The starting design is a 63-residue minibinder set against a YCII-related domain-containing protein from Sphingomonas sp.

Target sequence: MCSDTDDMRSVGARASSRWAWGRALRIRLCRMACIAGLVFSAPALAQDDAPPGMKRYFMVFLIGAPGRGPMPDALFEQHMAYIRRMVGEHVYKLAGPLTDRDRIAGIIILSAPSIEAARGIVAADPSVRAGVFSVEVHPALLPSLEGLTL

Starting binder: DDDDDGLFLQVDIDKDPKDGKKPSFTVQVYKYDADGDATPVDLSKDARKKIKAIIKAILAALS

Predicted starting complex, target first:
């Protein structure tokens, strides 16, 4: 006789996780043909020359291959747990899916001291380690997301 | 419960709008609590415009 389900009432808010990336849709494909050179960030010498109200971040795209289909649910939950951790640690400033089912499945804006650090952070995502997403990492100059008043 | 800098979002893109309208997108913003529950954030107008402008710029650069 063991029923302690009532001791778990402090954890009663799991019902809203269904809006998460579990609604990822399947749309095939597009092709690439990106002009990657057009998104050209300033050289490393410009570490302190960001204009007022701007900050340097890393813009990350999670890329889904059209032929792979949707992510398995268990892996998706691990992926979401990783995203939540990075947001809670203030490493990911914005994170979320795109729903048009094109090559870019998600966008992340993150803070890191170098592109190598940014790549290492994103590579640790279970969805990336499993090969479900590949990753593009771009240094980017964006409006500051620090202290954003909601 | 501090309003941290990190936010979750979902971007809904309409790439082939009907009636000759321009491609568009909408953004829904969420905040996860420690239990994994996601709650929509009722953003101020200025915060919503800033976030939407950032997403628009990123999407335009990818075209």
């Amino acid at each position: 006789m063991c029923s302690d389900t009532d001791d778990m009432r402090s954890v009663g808010a799991r019902a809203s996780s269904r809006w998460a990336w579990g609604r990822a849709l399947r749309i095939r494909l597009c092709r690439m043909a990106c002009i990657a050179g057009l998104v050209f960030s300033a050289p490393a010498l410009a570490q302190d020359d960001a204009p007022p109200g701007m900050k340097r971040y890393f813009m990350v795209f999670l890329i889904g291959a059209p032929g792979r289909g949707p992510m398995p649910d268990a892996l998706f939950e691990q992926h979401m747990a990783y995203i939540r951790r990075m947001v809670g640690e203030h490493v990911y400033k914005l994170a979320g899916p795109l729903t048009d089912r094109d090559r870019i499945a998600g966008i992340i804006i993150l803070s890191a001291p170098s592109i190598e650090a940014a790549r290492g952070i994103v590579a640790a995502d279970p969805s990336v380690r499993a090969g479900v997403f590949s990753v593009e990492v771009h240094p980017a100059l964006l409006p500051s997301l620090e202290g954003l008043t909601l | 419960d501090d309003d941290d800098d990190g936010l979750f979002l979902q971007v809904d893109i309409d790439k082939d709008p009907k009636d000759g309208k321009k491609p568009s997108f909408t953004v829904q913003v969420y905040k996860y609590d420690a239990d994994g529950d996601a709650t929509p954030v009722d953003l101020s107008k200025d915060a919503r415009k800033k976030i939407k402008a950032i997403i628009k710029a990123i999407l335009a650069a990818l075209s």

Every structure and verdict here comes from computation, with no affinity measured.

The binder's first strand pairs, backbone to backbone, with the target's Lys93 to Thr99. Binder Phe8 and Tyr32 face a target helix bearing Met80, Ile83, Arg84 and Val87. A binder loop meets the target's terminal Leu150, and the binder helix crosses a mostly nonpolar target surface from Leu148 to Phe61. Each mutant is made from the best design so far, called the template.

Q: Binder Leu7, in the first strand, pairs with target Lys93 and Ala95 and touches Leu94 and Leu150. Loop residue Ser44 bonds to target Leu150, and helix residue Ile51 rests on target Leu148. What does Leu7Ile/Ser44Gln/Ile51Phe do?

A: The modelled interaction gets weaker, and the template stays. The mutant cannot be placed reliably on the target, so there are no contacts to show which change is responsible.

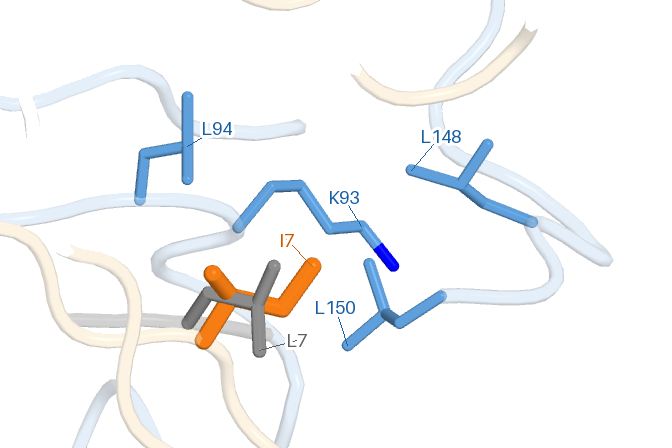
Leu7Ile with target Lys93, Leu94, Leu148 and Leu150, showing the old side chain in gray, the new in orange and the target's in blue. In every panel, a dashed line is a polar contact in that particular model; the description keeps to bonds found in a majority of the models.

Q: Ala38, in the binder's third strand, has no lasting contact with the target. How does Ala38Leu fare?

A: It is far superior by the score and becomes the template. Leu38 makes no lasting contact either, but the binder moves. Its Gly6 gains a backbone hydrogen bond to target Val87, its Asp5 meets target His90, and its Phe8 trades target Arg84 and Val87 for Met80. The benefit appears indirect, perhaps because leucine suits a strand better than alanine.

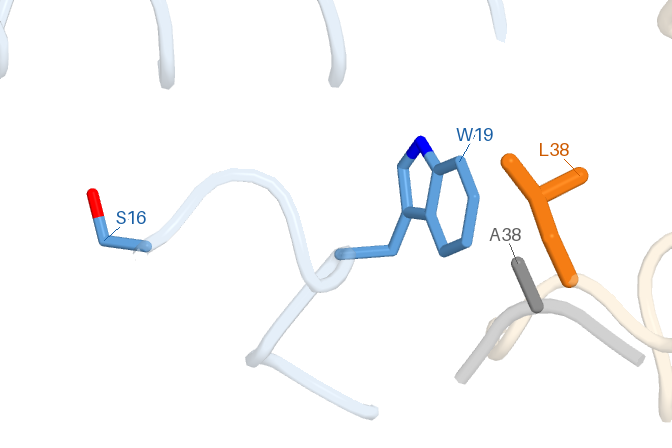
Ala38Leu, with target Ser16 and Trp19.

Q: Tyr32, in the binder's second strand, now lies against target Arg84 and Val87. What follows from Tyr32Trp?

A: The score is about level, so tyrosine stays. Tryptophan keeps both partners and adds target Ile83, but the extra ring area apparently brings no net benefit.

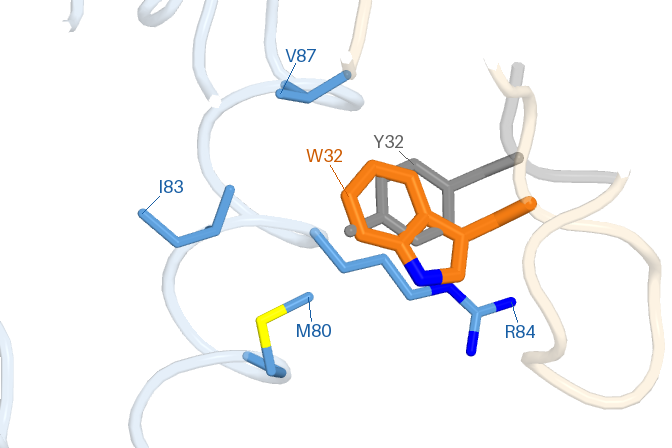
Tyr32Trp, with target Met80, Ile83, Arg84 and Val87.

Q: The binder's loop residue Gly6 bonds to target Val87, its third-strand Leu38 has no regular partner, and its helix residue Ala47 touches target Leu148. What about Gly6Ser/Leu38Phe/Ala47Leu?

A: The modelled interaction gets much weaker, and the mutant is dropped. Ser6 hydrogen-bonds to target His90 and Tyr92, Phe38 reaches target Arg84, and Leu47 keeps its partner. However, the binder shifts and the backbone bond to Val87 disappears. Glycine's flexibility may be what permits that bond, though no change is tested alone.

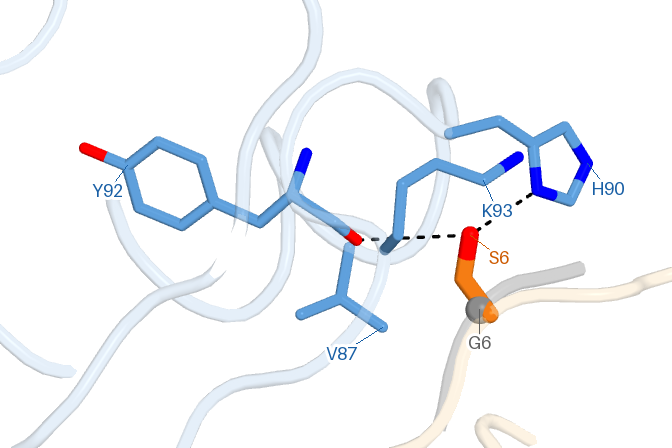
Gly6Ser, with the old binder overlaid on the new pose, near target Val87, His90, Tyr92 and Lys93.

Q: Leu62, at the end of the binder helix, sits on target Phe61 and Ile104. How does Leu62Gln compare?

A: It comes out about even, and leucine is retained. Glutamine keeps Ile104, leaves Phe61 and hydrogen-bonds to target Arg103, so a polar contact may offset a nonpolar one.

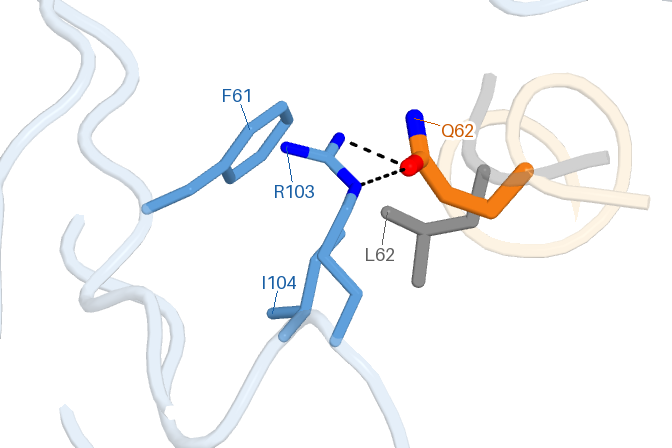
Leu62Gln, with the old binder overlaid on the new pose, near target Phe61, Arg103 and Ile104.

Q: In the binder's first strand, Leu9 touches target Leu94, Ala95 and Ile107, and Gln10 touches target Pro97 and Thr99. Loop residue Leu43 meets target Leu150. What comes of Leu9Val/Gln10Leu/Leu43Pro?

A: The score hardly moves, and the template stands. Val9 pairs with target Lys93 and Ala95, Leu10 meets target Trp21 and Leu25, and Pro43 loses hold of the target. The binder repositions, giving up its Gly6 bond, and the gains and losses seem to cancel.

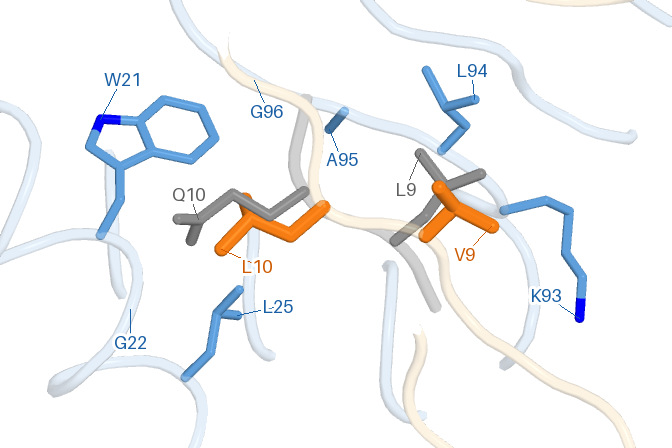
Leu9Val/Gln10Leu, with the old binder overlaid on the new pose, near target Trp21, Leu25 and Lys93 to Gly96.

Q: Val41, in a binder loop, leans on target Leu150. What does Val41Ile do?

A: The modelled interaction is much the same, so valine stays. Isoleucine only grazes Leu150, suggesting that the added carbon finds nothing to fill.

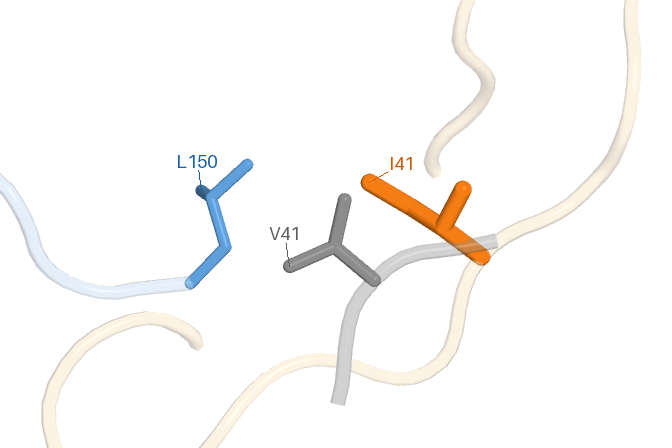
Val41Ile beside target Leu150.

Q: Binder Leu7 pairs with target Lys93 and Ala95 while its side chain meets Leu94 and Leu150. What is the effect of Leu7Tyr?

A: This mutant is far inferior by the score and is set aside. Tyr7 touches target Leu148 and Leu150 but loses Leu94 and the Lys93 bond. Binder Ser44 also loses its backbone bond to Leu150. The long, polar-tipped ring probably fits poorly between the target's strand and tail, disturbing the pairing with both.

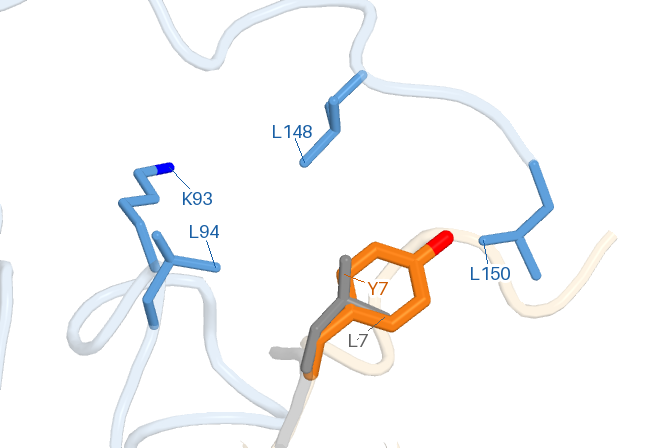
Leu7Tyr, with target Lys93, Leu94, Leu148 and Leu150.

Q: Ala61, in the binder helix, just brushes target Met59. How does Ala61Ser fare?

A: It roughly ties with the template, which is kept. Serine finds no consistent partner, and although the binder shifts, there was probably little to lose at this position.

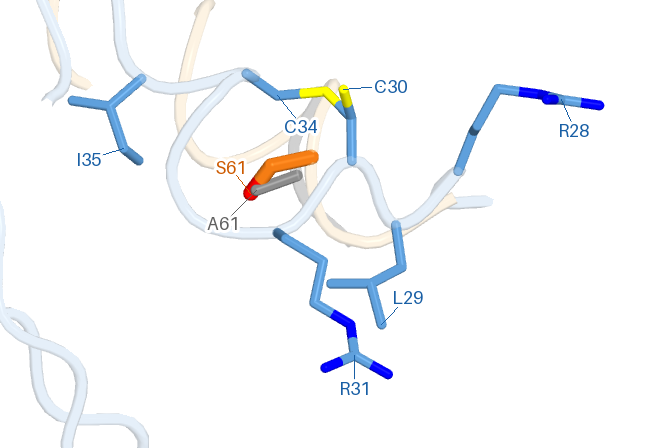
Ala61Ser, with the old binder overlaid on the new pose, near target Arg28 to Arg31, Cys34 and Ile35.

Q: On the binder's strands, Leu9 touches target Leu94, Ala95 and Ile107, and Tyr32 touches target Arg84 and Val87. Loop residue Ser44 bonds to target Thr149 and Leu150. What happens with Leu9Val/Tyr32Phe/Ser44Thr?

A: The modelled interaction gets stronger, and all three changes join Leu38 in the template. Val9 keeps its backbone bond to Ala95 but sheds its packing. Phe32 lies on target Met80, Ile83 and Arg84, while Thr44 both bonds to and rests against Leu150. A better nonpolar fit at those two sites is plausible, but this mutant cannot divide the credit.

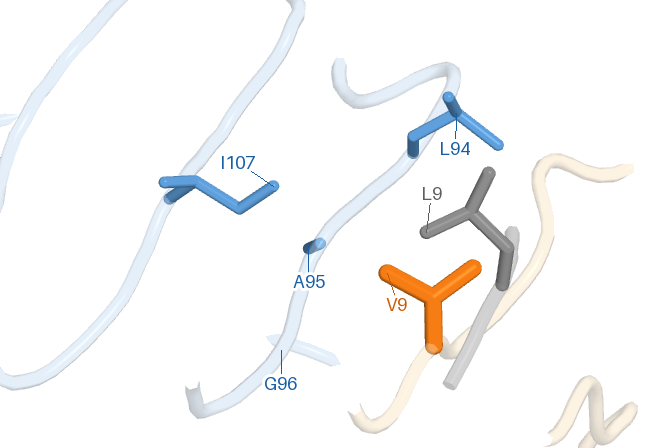
Leu9Val, with target Leu94, Ala95, Gly96 and Ile107.

Q: Lys56, in the binder helix, has no regular target partner. What does Lys56Thr bring?

A: No real difference in score, so lysine stays. The binder shifts, but threonine likewise stays out of the interface.

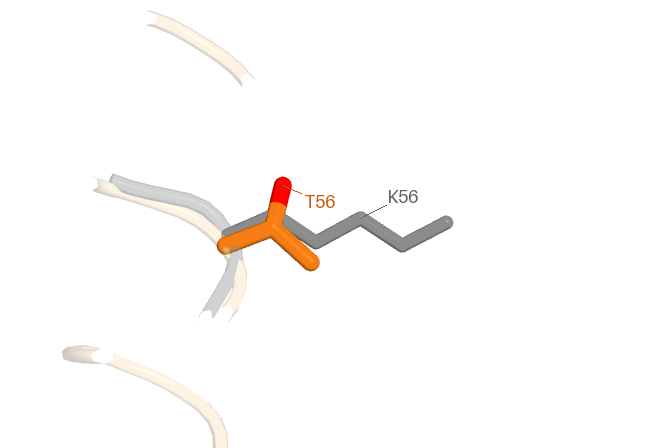
Lys56Thr, with no target residue near enough to draw.

Q: Along the binder's first strand, Leu7 touches target Leu94 and Leu150, Phe8 touches target Met80, Ile83, Gly96 and Pro97, and Ile13 touches target Leu98. What about Leu7Ser/Phe8Leu/Ile13Thr?

A: The modelled interaction gets far weaker, and the template holds. No dependable placement emerges. All three changes remove nonpolar surface from the pairing strand, a likely cause, though their separate shares are unknown.

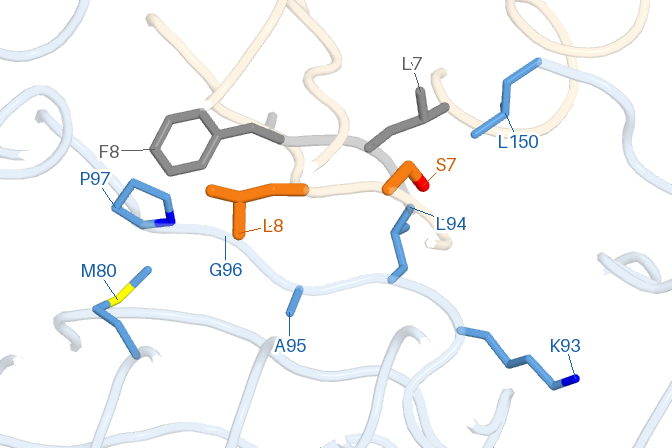
Leu7Ser/Phe8Leu, with target Met80, Lys93 to Pro97 and Leu150.

Q: Ala60, in the binder helix, makes no persistent target contact. How does Ala60Glu compare?

A: The two are nearly equal by the score, and alanine remains. Despite some movement of the binder, glutamate finds no partner, which may be why its charge matters little.

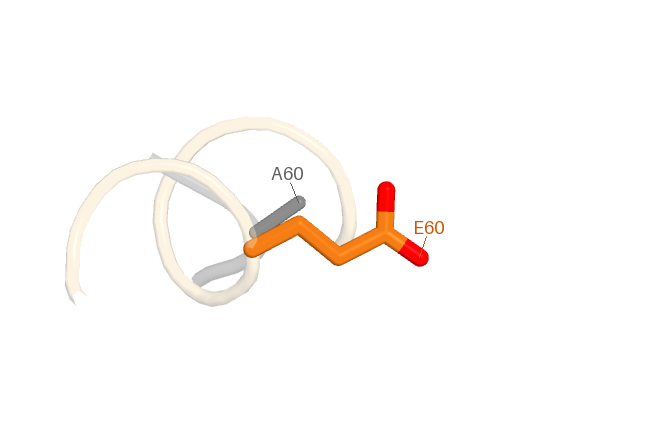
Ala60Glu, with no target residue in drawing range.

Q: Phe32, in the binder's second strand, covers target Met80, Ile83 and Arg84. What does Phe32Tyr do?

A: The mutant is inferior by the score, so phenylalanine stays. Tyrosine touches target Arg84 and Val87, leaving Met80 and Ile83, and the accompanying shift puts binder Asp4 near the like-charged target Glu146. This lone reversal shows that Phe32 contributes in the present template. Since tryptophan earlier only matched tyrosine, the patch seems to prefer a compact ring without a polar group.

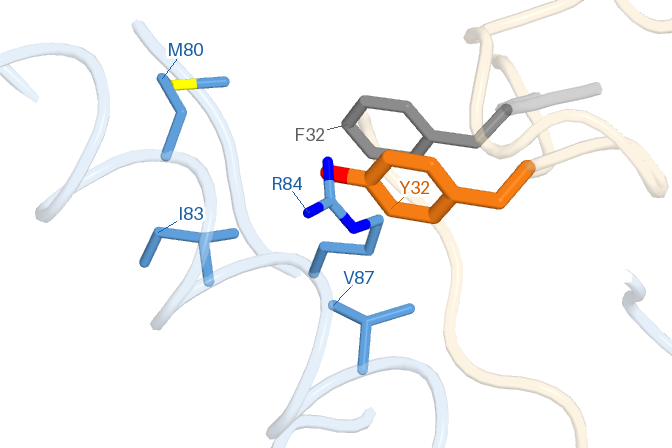
Phe32Tyr, with target Met80, Ile83, Arg84 and Val87.

Q: Pro17 sits in a binder loop without a settled target contact. What follows from Pro17Leu?

A: The modelled interaction is essentially unchanged, and proline is kept. The binder moves, but leucine does not engage the target either.

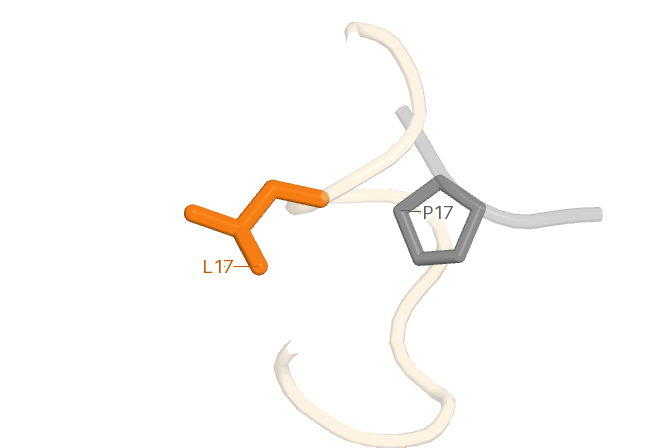
Pro17Leu, with the old binder overlaid on the new pose and no target residue near enough to draw.

Q: The binder's loop residue Asp4 touches target His90, its second-strand Lys31 touches target Leu150, and its third-strand Gly36 skims target Arg84. How does Asp4Gln/Lys31Trp/Gly36Gln fare?

A: The modelled interaction weakens, and none of the changes is kept. Gln4 lets go of His90, Trp31 only grazes Leu150, and Gln36 scarcely reaches target Trp19. Binder Lys50 also loses its bond to target Ser144. Several small losses may add up, with no single change shown to be at fault.

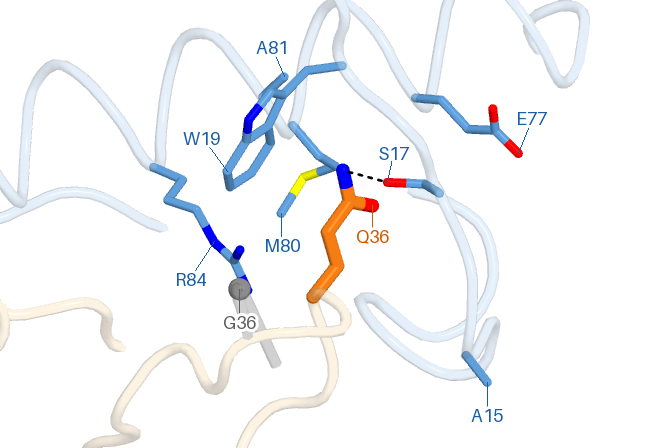
Gly36Gln, with target residues including Trp19, Met80 and Arg84.

Q: Ile58, in the binder helix, nestles among target Met59, Phe61, Ile107 and Ile109. What is the effect of Ile58Ala?

A: The score stays about level, and the template is unchanged. Alanine still touches Phe61 and Ile107, while the binder shifts and its Ile54 picks up Ile109, perhaps compensating for the lost bulk.

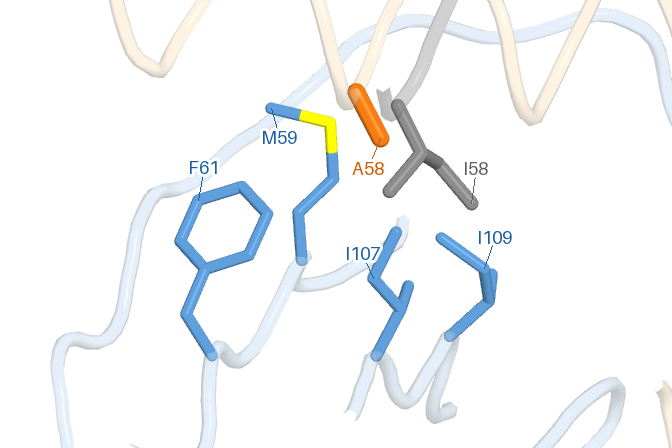
Ile58Ala, with target Met59, Phe61, Ile107 and Ile109.

The best design overall carries Leu9Val/Tyr32Phe/Ala38Leu/Ser44Thr. It is far superior to the start by the score, and its interface is predicted with confidence.

Final binder: DDDDDGLFVQVDIDKDPKDGKKPSFTVQVYKFDADGDLTPVDLTKDARKKIKAIIKAILAALS

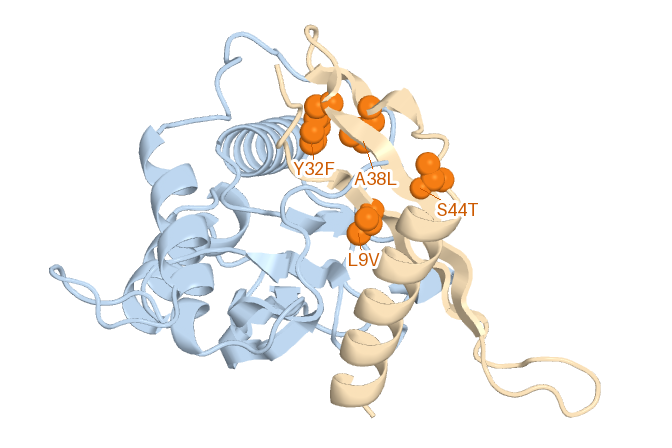
The final complex, with the target pale blue, the binder pale orange and side chains that differ from the start as orange spheres.

The predictions favor a binder strand whose positions 7, 9 and 11 pair with the target's Lys93 to Thr99. Along it they favor leucine at 7, against target Leu94 and Leu150, and probably sizeable nonpolar side chains at 8 and 13. Glycine at 6 appears to suit the backbone bond to target Val87. Phenylalanine is preferred at binder position 32, facing target Met80 and Ile83, and leucine at 38 helps without a lasting contact of its own. Binder Thr44 holds the target's tail, while the helix supplies a nonpolar face that tolerates alanine at 58 or glutamine at 62.

The clearest things to avoid are tyrosine at 7 or 32 and stripping nonpolar bulk from the first strand. Combinations that replace binder Gly6, or Asp4, Lys31 and Gly36, are also disfavored, while the changes tried at 17, 56 and 60 offer no predicted gain.